Fitting a nanobody to a bacterial GatB/YqeY domain

A protein surface that mixes charged and nonpolar side chains poses a chemical dilemma. Covering the nonpolar groups is favorable, but it also strips water from their charged neighbors, which then need new partners. The target here, a bacterial GatB/YqeY domain-containing protein, presents such a surface across a helical region and an adjoining loop. All structures and binding outcomes below are computed predictions, with no measured affinities behind them.

Target sequence: MSLQSKISEDVKNALRNQEKLKLSVLRMLLASIKNRIIELKNKELPDEQIVAVIGSEIKKRRDAVYEFEKVGRQDAADAEKDEISILMDYMPAQLTEDQIISLIDNTISELSIESIKDLGKLMKSLMPKTRGKADGALVSKLVRKKLDNL

Starting nanobody: QVQLQESGGGLVQPGGSLRLSCAASGLTSSRHLIGWFRQAPGKEREFVAMIGWSGVNTDYADSVKGRFTISRDNGKNTVYLQMDSLKPEDTAVYYCAAPRDIYTFTPAEENFKSWGQGTQVTVSS

Numbering runs sequentially along each chain and follows no antibody scheme. Each round makes a substitution in one of the binder's complementarity-determining regions (CDRs) and compares the result with the parent sequence, the best design so far. The starting nanobody cannot be placed reliably on the target, so at first there are no contacts to reason from.

Round 1. I102Y replaces a branched aliphatic side chain in CDR3, whose contacts are unknown, with a larger aromatic one. The variant comes out behind in the prediction and is dropped. Its position on the target is also uncertain, so no contact explains the loss.

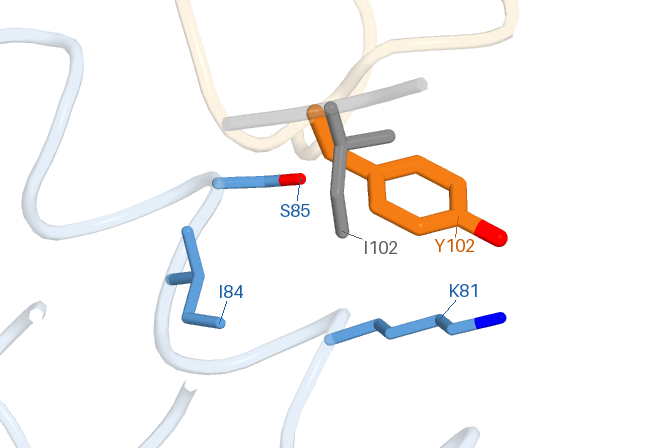
I102Y with target K81, I84 and S85, showing the old side chain in gray, the new one in orange and target residues in blue. The close-ups each come from a single predicted structure, whose polar contacts are dashed; the discussion ignores those that don't recur across predictions.

Round 2. In CDR2, S54N exchanges a small hydroxyl group, with no assignable partner, for an amide. The result is a predicted loss, and serine stays. No dependable binding geometry emerges to show why one hydrogen-bonding side chain fares worse than the other.

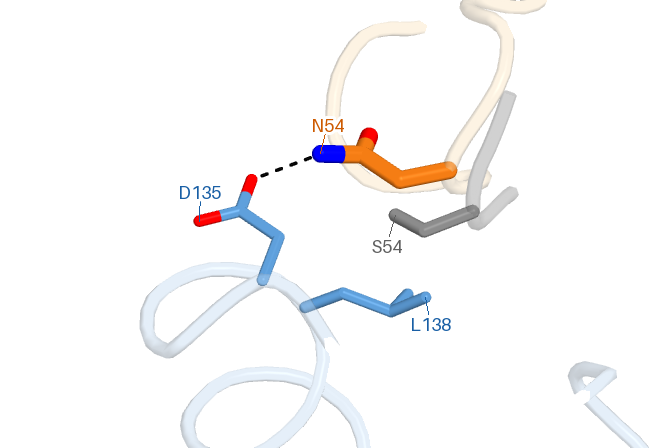
S54N with target D135 and L138, the old binder superimposed on the new pose.

Round 3. Y103Q removes an aromatic ring from CDR3 while keeping a polar tip. What the tyrosine touches in the parent sequence is unresolved. The modelled interaction gets weaker, and the substitution is discarded. Loss of packing surface is a possible cause, but the complex remains too uncertain to tell.

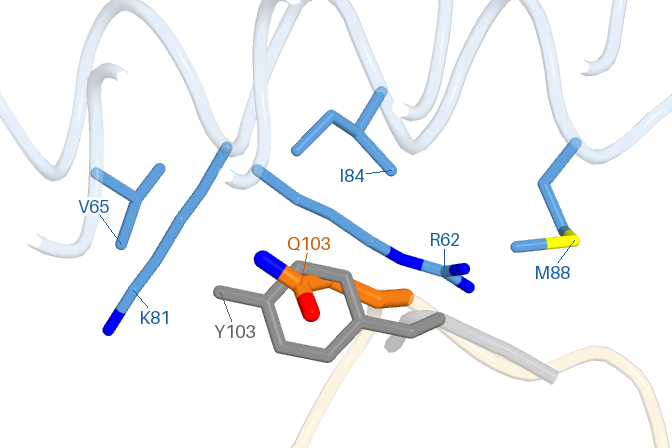
Y103Q with target R62, V65, K81, I84 and M88.

Round 4. Y103V gives the same tyrosine, still without known contacts, a small nonpolar replacement. This is predicted to be damaging, so Y103 remains. Again there is no trustworthy placement, although the losses with both glutamine and valine suggest that the ring's size or shape matters.

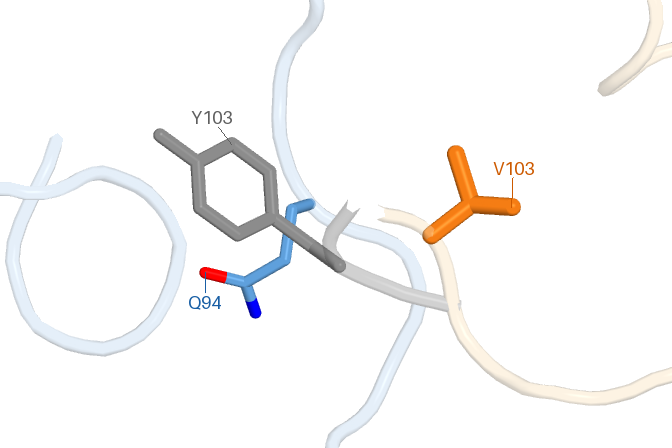
Y103V with target Q94, the old binder superimposed on the new pose.

Round 5. F105P puts proline in place of a CDR3 phenylalanine whose partners are undefined. The parent sequence comes out ahead in the prediction and is retained. Proline removes both an aromatic ring and a backbone NH, and it restricts the loop's shape, but without a credible complex these effects cannot be separated.

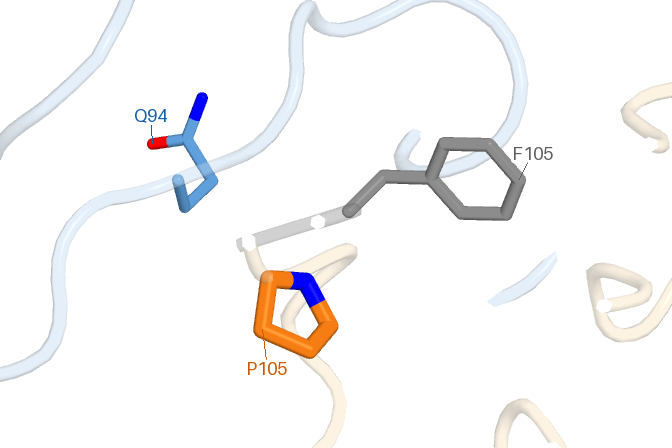
F105P with target Q94, the old binder superimposed on the new pose.

Round 6. T106S deletes a methyl group from a CDR3 residue with no established contacts, preserving its hydroxyl. This brings a predicted gain, and T106S enters the parent sequence. The nanobody can now be placed on the target, with its S106 just grazing target Q94. So light a contact hardly explains the gain, which may instead come from the loop settling differently without threonine's branch.

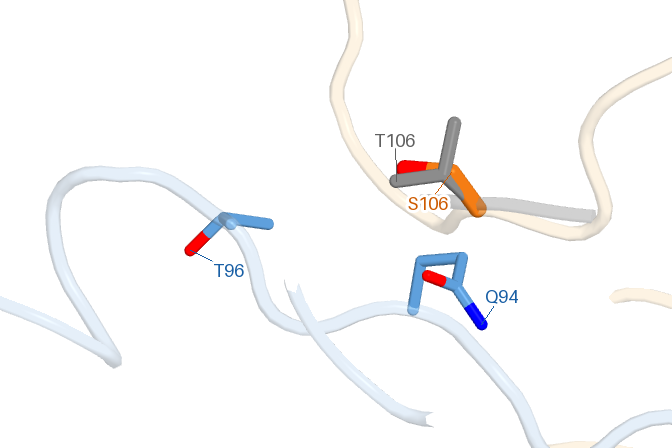
T106S with target Q94 and T96.

Round 7. G52R introduces a long, positively charged side chain in CDR2, where glycine makes only glancing contact with target D89. The predicted loss is large, and glycine is kept. The binder no longer has a well-defined position. Although arginine could in principle pair with aspartate, there is probably too little room for it here.

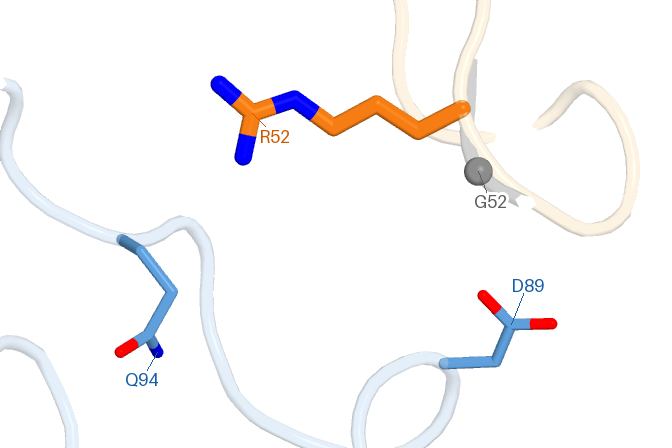
G52R with target D89 and Q94.

Round 8. S54R places arginine further along CDR2, where the parent's serine hydrogen-bonds to target D89 through both its backbone and its side chain. The modelled interaction gets much weaker, and the variant is set aside. No new contacts can be assigned with confidence. A likely reason is that arginine's long reach cannot reproduce the close grip of a hydroxyl and a backbone NH on a carboxylate.

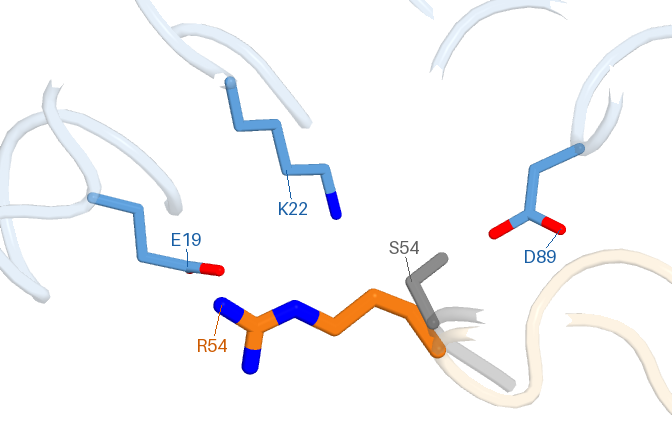
S54R with target E19, K22 and D89, the variant superimposed on the earlier design's pose.

Round 9. S54D gives that same partner of target D89 a short, negatively charged side chain. It comes out far behind in the prediction, leaving the parent sequence unchanged. The binding geometry becomes uncertain. Aspartate lacks serine's hydroxyl donor and may also repel D89, but since both charges do badly, loss of the serine's particular fit is the simpler inference.

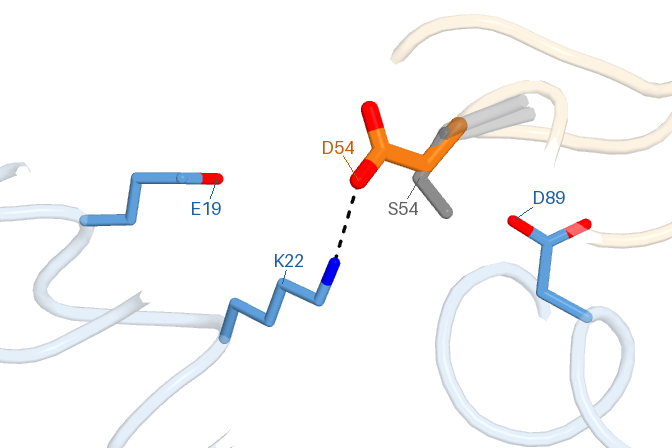
S54D with target E19, K22 and D89.

Round 10. T104M puts a longer, flexible, nonpolar side chain at a CDR3 position that only brushes target M88 and Q94. The substitution is predicted to be damaging and is not kept. The variant has no reliable placement, and the faint original contacts do not explain the loss. Threonine may help to shape the loop.

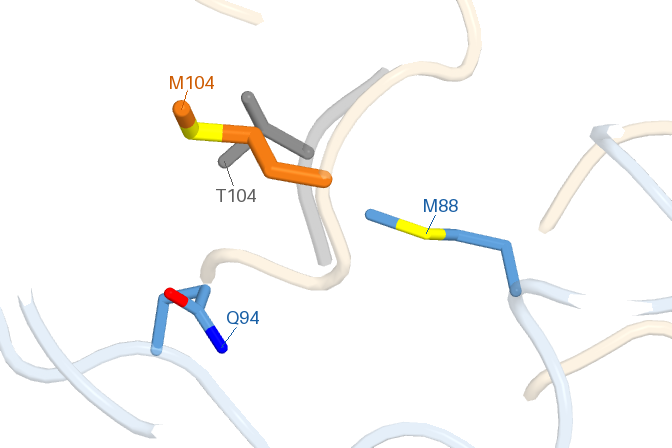
T104M with target M88 and Q94.

Round 11. Y103F removes the hydroxyl from the CDR3 tyrosine, which now rests against target R62 and I84. The change is predicted to be tolerated, with no clear gain or loss, so the parent sequence keeps tyrosine. Phenylalanine preserves that packing, reaches target V65 and forms a hydrogen bond from its backbone to R62, while binder F105 gains contact with target M88. Together with rounds 3 and 4, this suggests that the ring matters more than the hydroxyl. Note that added contacts need not improve a design.

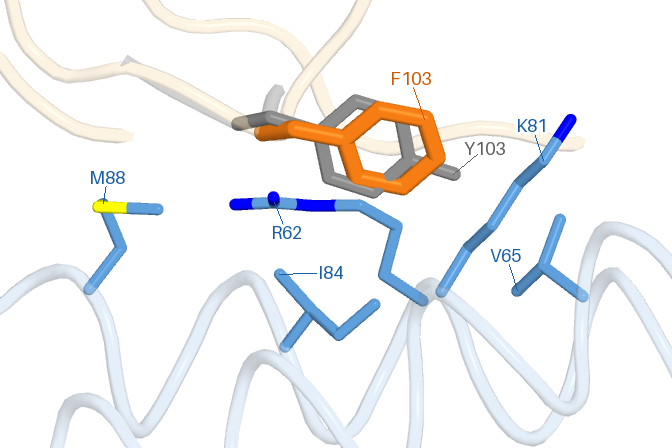
Y103F with target R62, V65, K81, I84 and M88.

Round 12. G52Y installs an aromatic ring at the CDR2 glycine that lightly touches target D89. A large predicted loss follows, and the variant is dropped. Its contacts cannot be read reliably. Tyrosine and arginine differ in charge but share bulk, which points to crowding or a distorted loop in both cases.

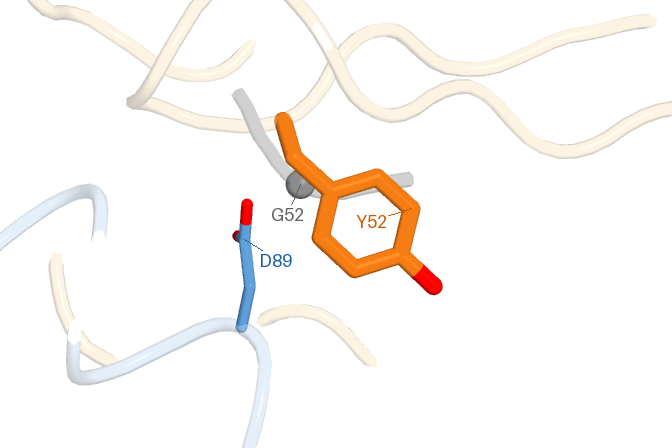
G52Y with target D89.

Round 13. W53S shrinks a CDR2 tryptophan whose backbone hydrogen-bonds to target D89. The variant comes out ahead in the prediction and becomes the parent sequence, now W53S/T106S. S53 keeps the backbone bond and adds a hydrogen bond to the backbone of target S85. Elsewhere, the backbone of binder G55 bonds to D89, and binder R31 lies against target D78 and bonds to its backbone. The smaller residue plausibly lets CDR2 sit more snugly against the helix.

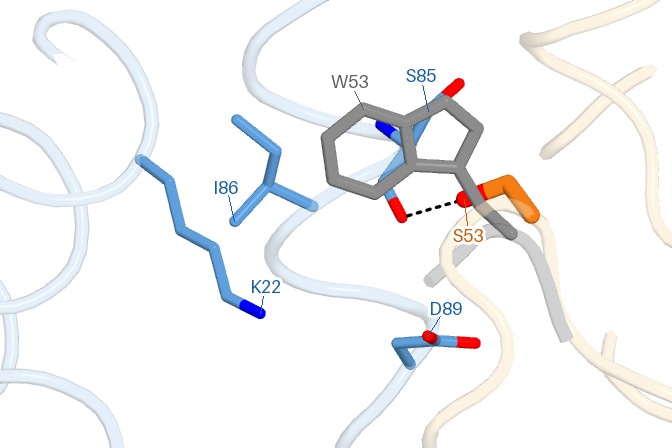
W53S with target K22, S85, I86 and D89.

Round 14. S54R is tried again, now beside the smaller residue at position 53. In this parent, S54 still holds target D89 through backbone and side chain. The substitution is predicted to be severely damaging, and serine stays. Once more the complex loses its defined arrangement, which suggests that the neighboring tryptophan does not account for arginine's result in round 8.

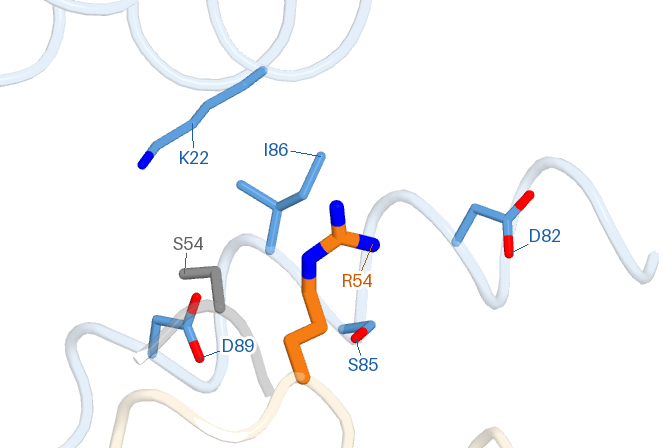
S54R with target K22, D82, S85, I86 and D89.

Round 15. G52T adds a compact side chain, bearing a methyl and a hydroxyl, where glycine still scarcely meets target D89. The modelled interaction gets stronger, and the substitution is carried forward. T52 packs against target M88 and hydrogen-bonds to D89. Binder S53 gains a hydrogen bond to target S85, binder N57 bonds to the backbone of M88, and binder F105 packs against M88. In exchange, binder R31 loses its bond to the target D78 backbone and its contacts with S85. Threonine appears small enough to fit where arginine and tyrosine do not, while suiting both a nonpolar and an acidic neighbor.

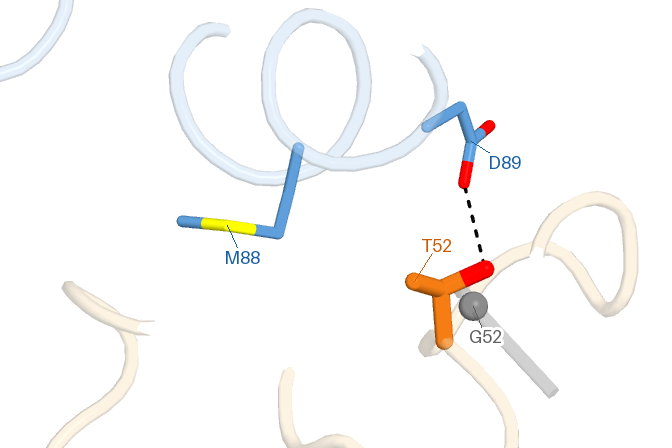
G52T with target M88 and D89.

The best design overall is G52T/W53S/T106S. It comes out far ahead of the starting nanobody in the prediction, although confidence in its modelled interface is only moderate.

Final sequence: QVQLQESGGGLVQPGGSLRLSCAASGLTSSRHLIGWFRQAPGKEREFVAMITSSGVNTDYADSVKGRFTISRDNGKNTVYLQMDSLKPEDTAVYYCAAPRDIYTFSPAEENFKSWGQGTQVTVSS

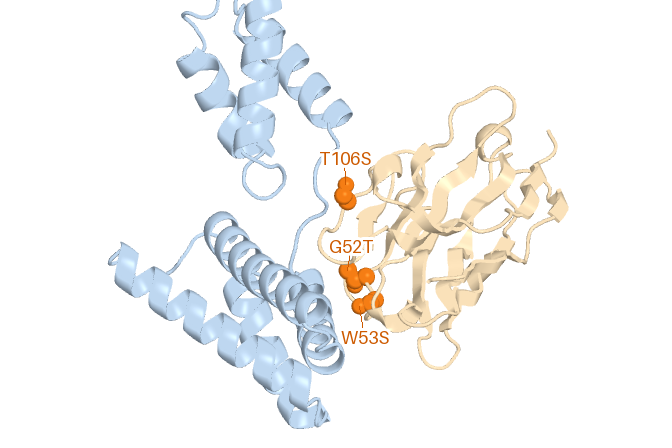
The whole final complex, with the target in pale blue, the binder in pale orange and the side chains that differ from the start as orange spheres.

What does this target want from a binder? The predictions favor small hydrogen-bond donors in CDR2, gathered around target D89 and S85. Binder T52 and S54 bond to D89, and S53 bonds to S85. Binder V56 and N57 also pack against D89, with N57 bonding to the backbone of target M88 and M91. On the flanks, binder M50 and D59 contact target A93, while R31 in CDR1 forms a salt bridge with target D82 and lies against D78 and K81.

CDR3 supplies much of the packing. The predictions favor an aromatic ring, tyrosine or phenylalanine, at binder position 103, against target R62 and I84. On thinner evidence, they favor keeping binder I102 against target K81 and I84, and binder F105 against target M88 and A93, where its backbone also bonds to that of Q94. Binder P107 and A108 rest on target T96. Serine is preferred to threonine at 106, and threonine to methionine at 104, perhaps for reasons of loop shape.

The largest predicted losses come from bulky residues at binder position 52 and from either charge at 54, so these are the changes to avoid. Around D89, the predictions favor a short, well-placed hydroxyl over a long side chain of opposite charge.